Designing a minibinder against an ASCH domain-containing protein from Planomonospora

The surface this binder covers on its target, a Planomonospora ASCH domain-containing protein, is mostly loop and mixes hydrophobic side chains with charged ones. All structures and binding outcomes here are computational estimates, and none has been measured.

Target sequence: MRYPALMQQAKMITVKQPWAWAIIHGDPEKPHGRKDIENRSWDPRYTGTLLIHAGKSTDQRGYDKLAELGIPAPYDLEFGVILGSVELVDVVRGHPSPWANPHTRNWVLTEPTPATRLLEVRGNQGLLAPPPDWRRAFTDTDPETKTIFDLLASPIRAPRHVFK

Starting binder: VRERPRSGSPEDRRRADELLARMDAESDDAGESPLARYRRKARALHDLNQELYRRREARDARRQ

A model of the two together, with the target as the first chain:
């Protein structure tokens, strides 16, 4: 009997820039240099692969947080695309991460994986079903694909452990 | 679902580098604190990112 194709479940969430960049890229040389918490007022009722969709707008508070944590500011951000994936492993309150908002649910994110191909996807609110072909974002080694090292070469770097 | 090329040409990177170098020279002349310098540069990169995004949106609109 042919077993139906085993579909790895994935969900998707739309995140404003530069928060989406901080989740997937950030500054991996720094403890908590990637945004390891997503702050939402609601419970996703899900754990597993979570695709990070970069929305079409920006949130200045994200740049303020990067400055506070001494994380190099990015340039040439991507918008309206699946930027990468994480594993959503838990939902808690009061997480000790510097990315955690104590007044919301804290979605605990691990294993950030940048997309190697940029798929244009329309965003929406809530926990979304990704497009059926979402895996195309992760299956190619195109030599012109921007690497994590290209993104980490942000022109601004803050001191490693103290930023005022 | 449509795939698209990455943002940011080598020219855009040179523009960003030149802008940031000029801002560093201004901060050195003004004695700007490290924190103030960081915030000013981050705001400039924010504005540049918005410009790059608007240019791509305009190009995509012309192709439709």
């Amino acid at each position: 009997m042919r077993y139906p194709a085993l579909m790895q479940q994935a969900k998707m969430i739309t995140v404003k820039q530069p928060w989406a960049w901080a989740i997937i890229h950030g500054d991996p040389e720094k403890p908590h240099g990637r945004k390891d918490i997503e702050n939402r007022s609601w419970d996703p009722r899900y754990t597993g692969t979570l695709l990070i969709h970069a929305g079409k707008s920006t949130d200045q508070r994200g740049y303020d947080k990067l400055a506070e944590l001494g994380i190099p500011a990015p340039y040439d951000l991507e918008f309206g695309v699946i930027l990468g994936s994480v594993e959503l492993v838990d939902v808690v309150r009061g997480h000790p991460s510097p990315w955690a908002n104590p007044h919301t649910r804290n979605w605990v994110l691990t294993e950030p994986t940048p997309a190697t191909r940029l798929l244009e996807v329309r965003g929406n609110q809530g926990l979304l079903a990704p497009p059926p072909d979402w895996r195309r974002a992760f299956t190619d080694t195109d030599p012109e694909t921007k690497t994590i090292f290209d993104l980490l070469a942000s022109p601004i770097r803050a001191p490693r452990h103290v930023f005022k | 679902v449509r795939e698209r090329p990455r943002s940011g040409s080598p020219e855009d990177r040179r523009r960003a580098d030149e802008l940031l170098a000029r801002m560093d020279a201004e901060s050195d002349d003004a004695g700007e604190s490290p924190l103030a310098r960081y915030r000013r540069k981050a705001r400039a990169l924010h504005d540049l990112n918005q410009e790059l995004y608007r240019r791509r949106e305009a190009r995509d609109a012309r192709r439709q």

The binder has an N-terminal loop and two helices. Initially the loop runs along target Arg117 to Glu120, the first helix meets target Tyr75, and the second crosses target Ala67, Tyr63, Tyr75 and Phe79. Each round modifies the best design so far, and only improvements carry forward.

Round 1. V1L+L35I+K41N lowers predicted affinity. Binder Val1 originally packs against target Leu119, Glu120, Pro131 and Asp133, while binder Leu35 and Lys41 lack steady contacts. The variant cannot be placed reliably, so the cause stays open.

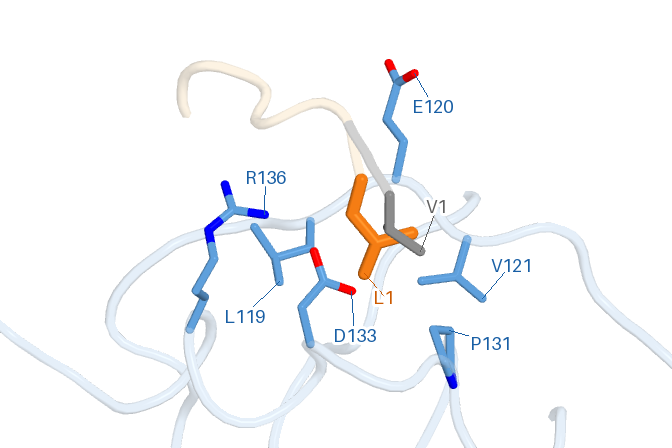
V1L near target Leu119 and Pro131, with the old side chain gray, the new one orange and target residues blue. In every panel, a dashed line is a polar contact in that particular model; only those that persist from model to model count as bonds in the text.

Round 2. Were the binder to take on P5I+R6L+G8K+L45W, the expected result would be a large loss of binding. No dependable pose emerges. Leucine lacks the polar side chain of binder Arg6, which hydrogen-bonds to the target Ala115 backbone, and tryptophan may fit poorly beside target Ala73 and Tyr75.

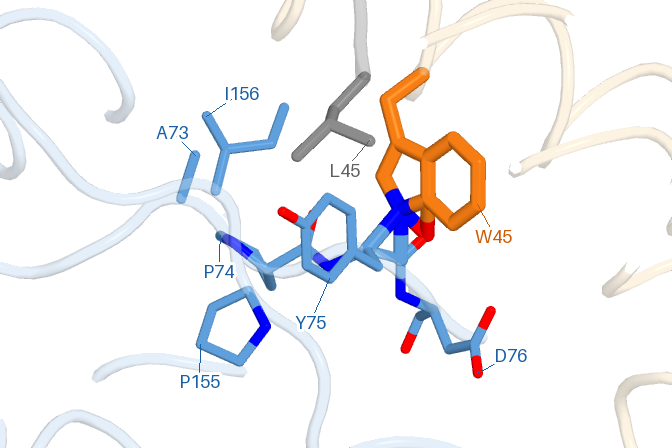
L45W beside target Ala73, Tyr75 and Ile156.

Round 3. L45M leaves predicted binding about where it was and is not kept. This second-helix position holds onto target Tyr75 and trades Ala73 for Ile156, apparently an even exchange of hydrophobic packing.

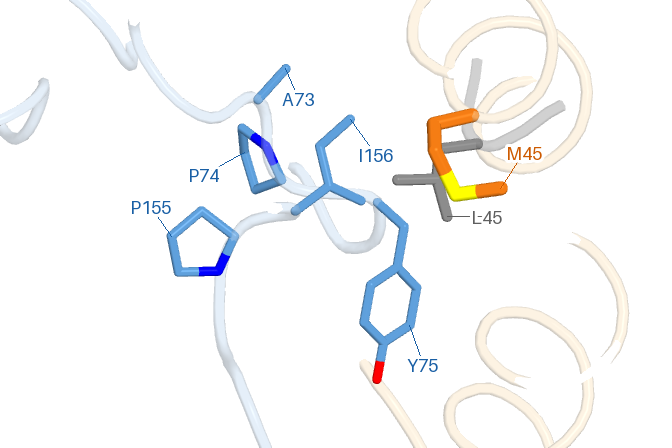
L45M with target Ala73, Tyr75 and Ile156.

Round 4. With E3R+R4K+G8D+Y38E, computed affinity declines. The pose shifts, and binder position 3 exchanges salt bridges to target Arg117 and Arg136 for a like charge near Arg117. Binder Lys4 loses arginine's bonds to target Glu78, Phe79 and Leu118, while binder Glu38 retains only target Ala67. Any of these losses could contribute.

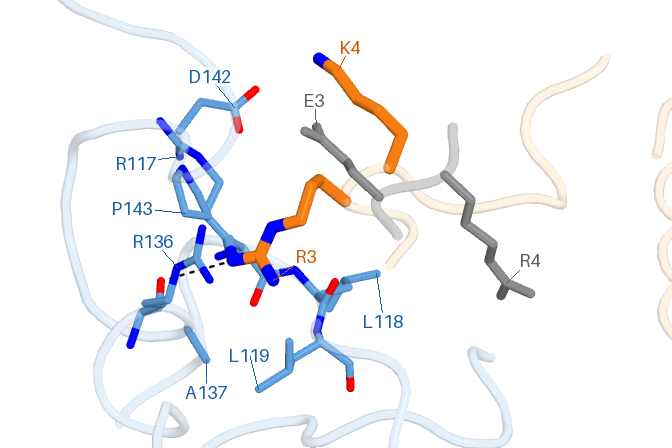
E3R+R4K near target Arg117, Leu118 and Arg136, with the old binder laid onto the new pose.

Round 5. Adopting R6Y+A42F+L45Y+R56K would bring a large loss of predicted binding. Aromatic rings enter the binder's loop and second helix, and lysine replaces an arginine paired with target Glu78. Crowding is plausible, but the modelled placement is too uncertain to show it.

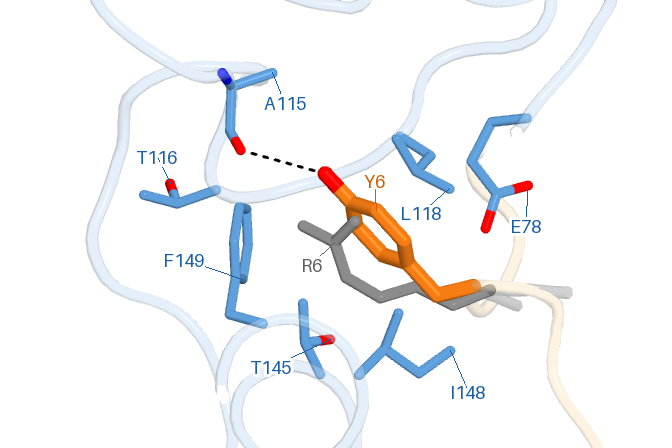
R6Y near target Ala115 and Leu118.

Round 6. R6W+R13H+Y38I shifts modelled binding unfavorably. Binder Arg6 and Tyr38 originally hydrogen-bond to the target backbone at Ala115 and Ile71, and binder Arg13 rests on target Tyr75. Those bonds may be lost, though the new contacts are unresolved.

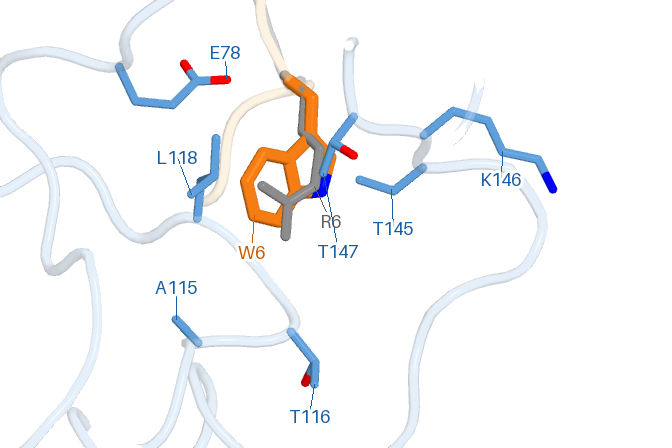
R6W near target Ala115, Leu118 and Thr145.

Round 7. K41I reduces predicted affinity. Binder Lys41, in the second helix, has no consistent target partner, and the variant has no trustworthy pose, so contacts do not explain the decline.

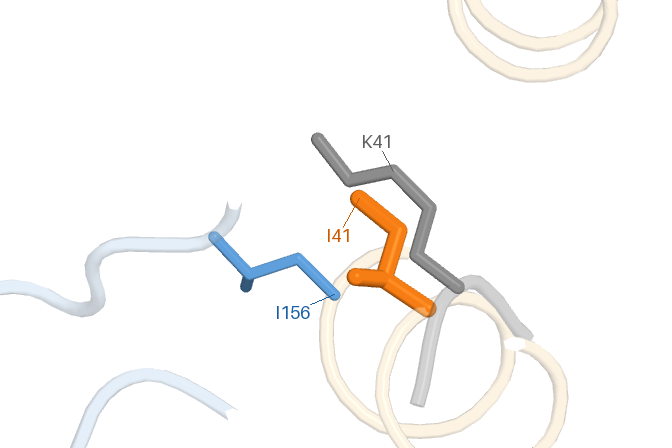
K41I near target Ile156, with the variant laid onto the earlier pose.

Round 8. Taking on R6M would weaken predicted binding, and the binder's placement becomes uncertain. Methionine keeps a long side chain but lacks arginine's charge and hydrogen-bond donors, suggesting that the bond to target Ala115 helps the starting loop.

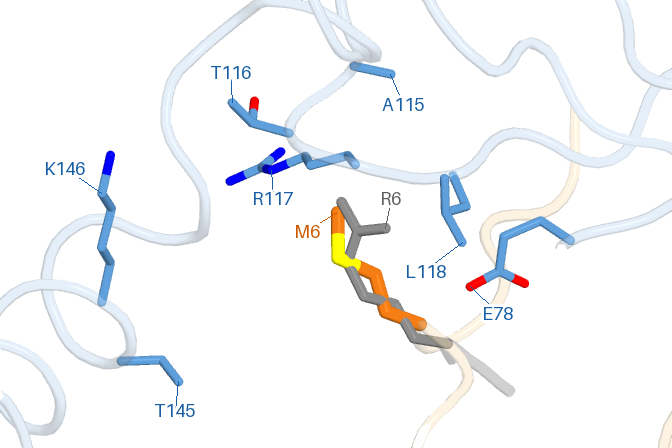
R6M beside target Ala115 and Leu118.

Round 9. R2G+R4T+L35A+L45P shifts computed binding sharply for the worse, leaving no convincing pose. The binder gives up arginines that pair with target Glu120 and Glu78, and proline may also distort its second helix.

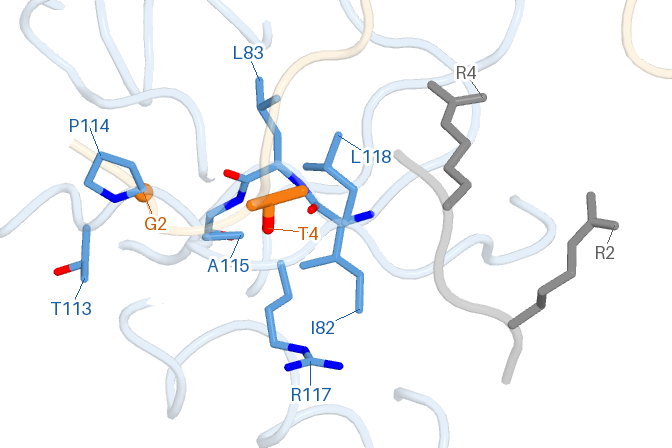
R2G+R4T near target Arg117 and Leu118, with the variant laid onto the earlier pose.

Round 10. G8A+L45M+Y53K improves predicted affinity and carries forward. Binder Ala8 grazes target Tyr75 and Asp76, Met45 keeps target Tyr75 but loses Ala73, and Lys53 keeps target Phe79 but loses Lys56. The pose shifts, bringing binder Leu48 and Leu52 onto target Tyr75, which may explain the gain. L45M alone is neutral in round 3, so the other substitutions or the combination probably matter.

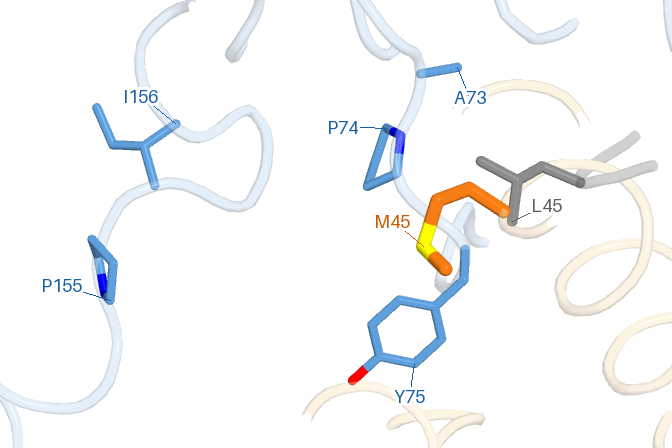
L45M among target Ala73, Pro74 and Tyr75.

Round 11. Were the best design so far to take on K41I, predicted binding would improve, and it is kept. Binder Lys41 only brushes target Val162 and isoleucine has no steady partner, so contacts offer no explanation. Compare round 7: one substitution can have opposite effects in different backgrounds.

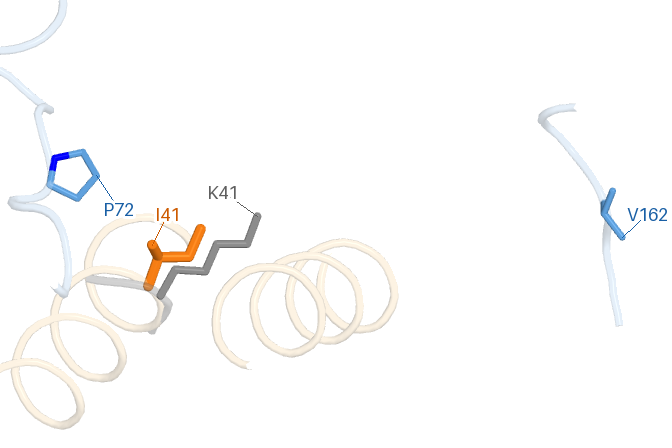
K41I with target Pro72 and Val162.

Round 12. Y38R shifts modelled binding favorably and is retained. Arginine preserves tyrosine's hydrogen bond to the target Ala67 backbone and its packing on Ala67 and Gly70, but releases Ile71 and Pro72. The benefit may come from elsewhere along the second helix, where binder Leu35, Met45 and Asn49 gain packing on target Ala67, Ala73 and Phe79, respectively.

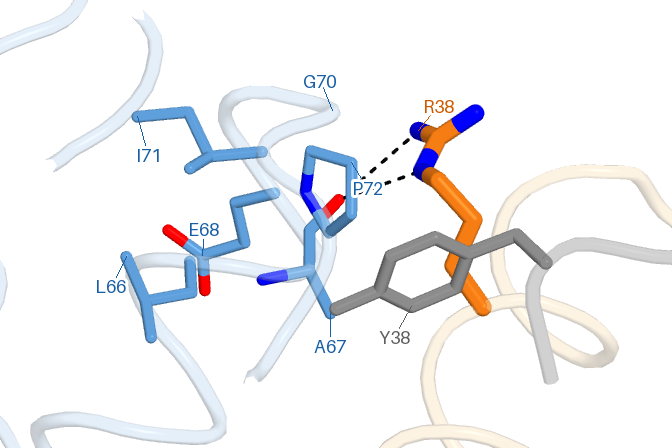
Y38R beside target Ala67, Gly70 and Ile71.

Round 13. With R2Q+A16V+A42S, predicted affinity falls steeply. Binder Gln2 keeps the backbone hydrogen bond to target Glu120 but, being neutral, loses the salt bridge. Binder Val16 still meets target Tyr75, and binder Ser42 gains a bond to the target Tyr63 backbone. The lost charge pair may contribute, as may binder Leu48 leaving target Tyr75.

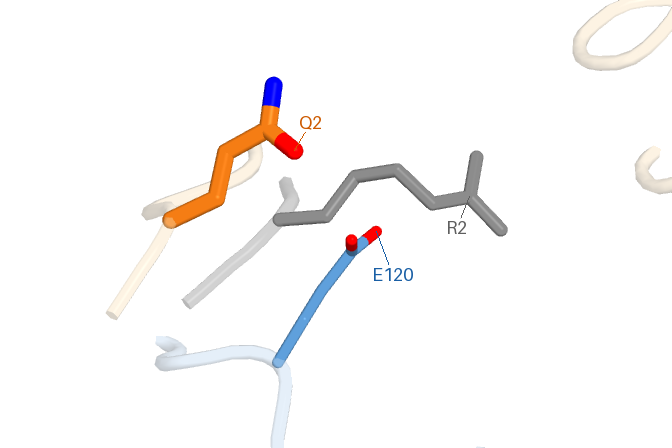
R2Q beside target Glu120.

Round 14. Adopting R2Y would mean a loss of computed binding. Again the backbone bond to target Glu120 survives without the salt bridge, and binder Val1 also loses its bonds to target Asp133 and Arg136. Arginine seems to help seat this loop, though not necessarily through charge alone.

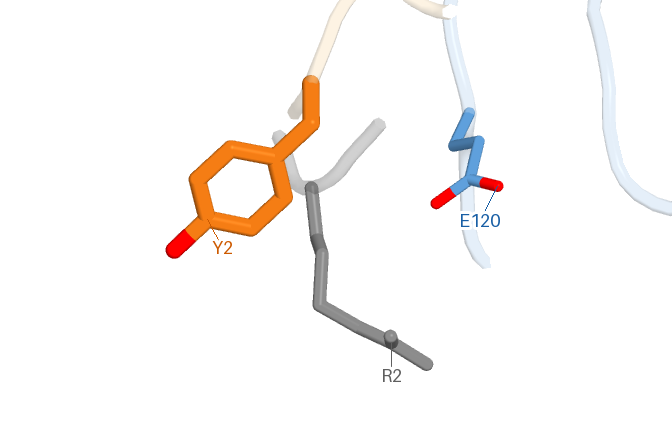
R2Y beside target Glu120.

Round 15. R4E+A16N+R38K+L48Q makes predicted binding much weaker, with no reliable pose. Reversing the charge of binder Arg4 probably repels target Glu78, and polar amides at binder positions 16 and 48 may suit the target Tyr75 ring poorly.

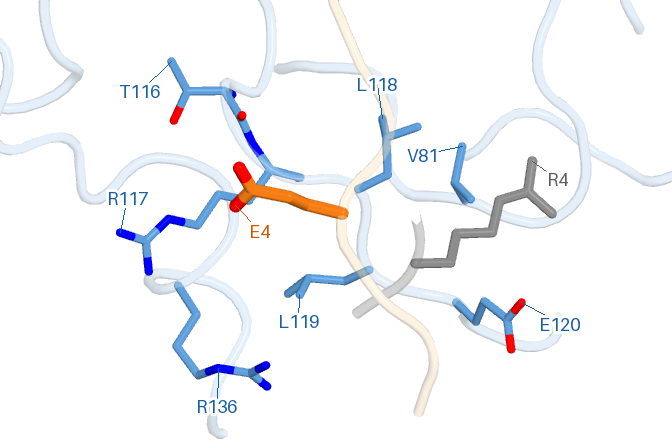
R4E near target Val81, Leu118 and Glu120, with the variant laid onto the earlier pose.

Round 16. E3I+P5E+R6P+R13F raises predicted affinity and carries forward. Binder Glu3 has no salt bridge by now, and isoleucine extends its packing from target Arg117 and Leu119 to Arg136 and Thr145. Binder Phe13 keeps target Tyr75 and adds Asp76. Like their predecessors, binder Glu5 skims target Leu118 and binder Pro6 rests against it. The bond to target Ala115 disappears in round 10, perhaps making binder Arg6 replaceable. Broader packing may outweigh the loss of binder Arg2's salt bridge, but no single substitution can be credited.

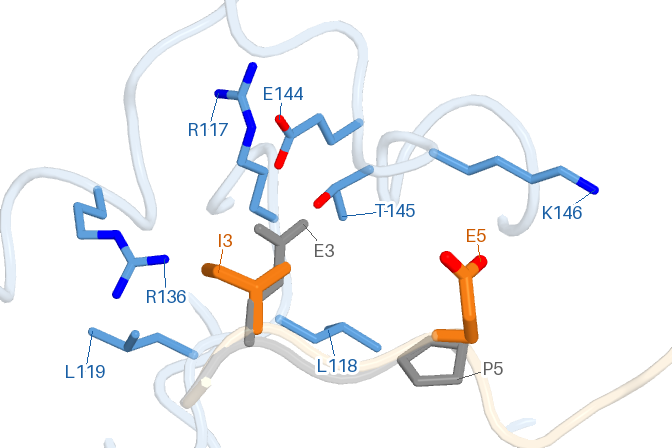
E3I+P5E near target Arg117, Leu119 and Thr145, with the old binder laid onto the new pose.

Round 17. Were the binder to take on R4V+R37D+I41T+N49L, modelled binding would drop greatly. The new arrangement is uncertain, but valine cannot form binder Arg4's salt bridges to target Glu78 and Glu120. Leucine lacks the amide of binder Asn49, which bonds to target Tyr63 and the backbone of Pro74, Asp76 and Leu77. Binder Arg37's hold on target Phe163 and Lys164 may also go.

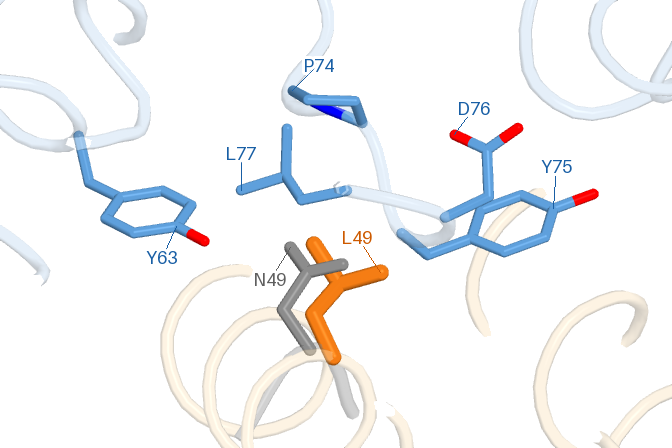
N49L near target Tyr63, Pro74 and Leu77, with the variant laid onto the earlier pose.

Round 18. A16V+D17L+D24Y+A42Y shifts predicted binding strongly for the worse. Binder Ala42 packs only on target Tyr63, whereas tyrosine also reaches Leu66, Ala67, Ile71 to Ala73, and Phe163. In the first helix, binder Val16 adds target Ile156 and binder Tyr24 engages target His161 and Val162, while binder Leu17 has no steady contact. However, binder Arg4 loses packing on target Val81 and Leu118. Added bulk may unseat existing contacts even as it creates new ones.

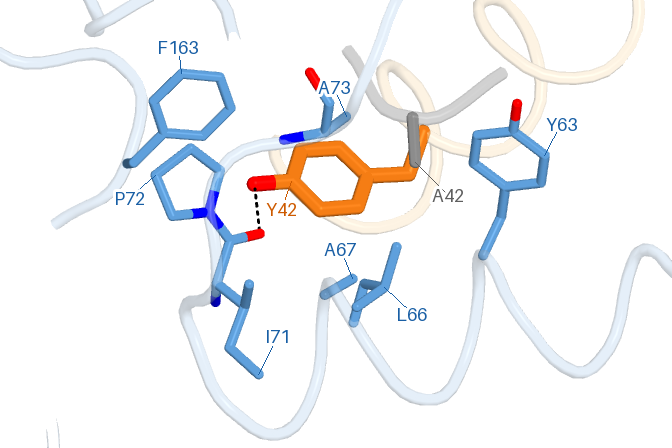
A42Y among target Tyr63, Ile71, Ala73 and Phe163.

The best design overall comes from round 16 and is predicted to bind far better than the start, with a confidently modelled interface. It carries E3I+P5E+R6P+G8A+R13F+Y38R+K41I+L45M+Y53K.

Final binder: VRIREPSASPEDFRRADELLARMDAESDDAGESPLARRRRIARAMHDLNQELKRRREARDARRQ

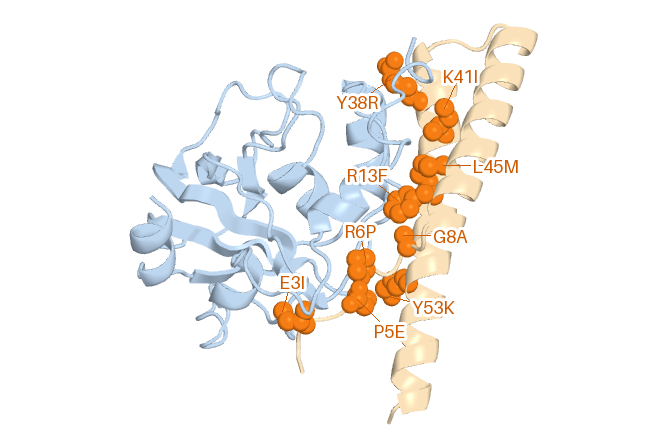
The final complex, with the target pale blue, the binder pale orange and side chains that differ from the start as orange spheres.

In the binder's loop, the predictions favor Arg4 between target Glu78 and Glu120, Arg2 beside target Glu120, and a hydrophobic Ile3 against target Arg117 and Leu119. Around target Tyr75 they favor nonpolar binder side chains: Phe13, Ala16, Met45 and Leu48. Along the second helix they favor hydrogen-bond donors facing the target backbone: Arg37, Arg38, Asn49 and Lys53. Binder Ile41 helps only in the later background.

The predictions disfavor designs that replace binder Arg2, Arg4 or Asn49, enlarge Ala16 or Ala42, or put an aromatic residue or proline at position 45. Most of these preferences come from grouped substitutions, so they remain inferences about the individual positions.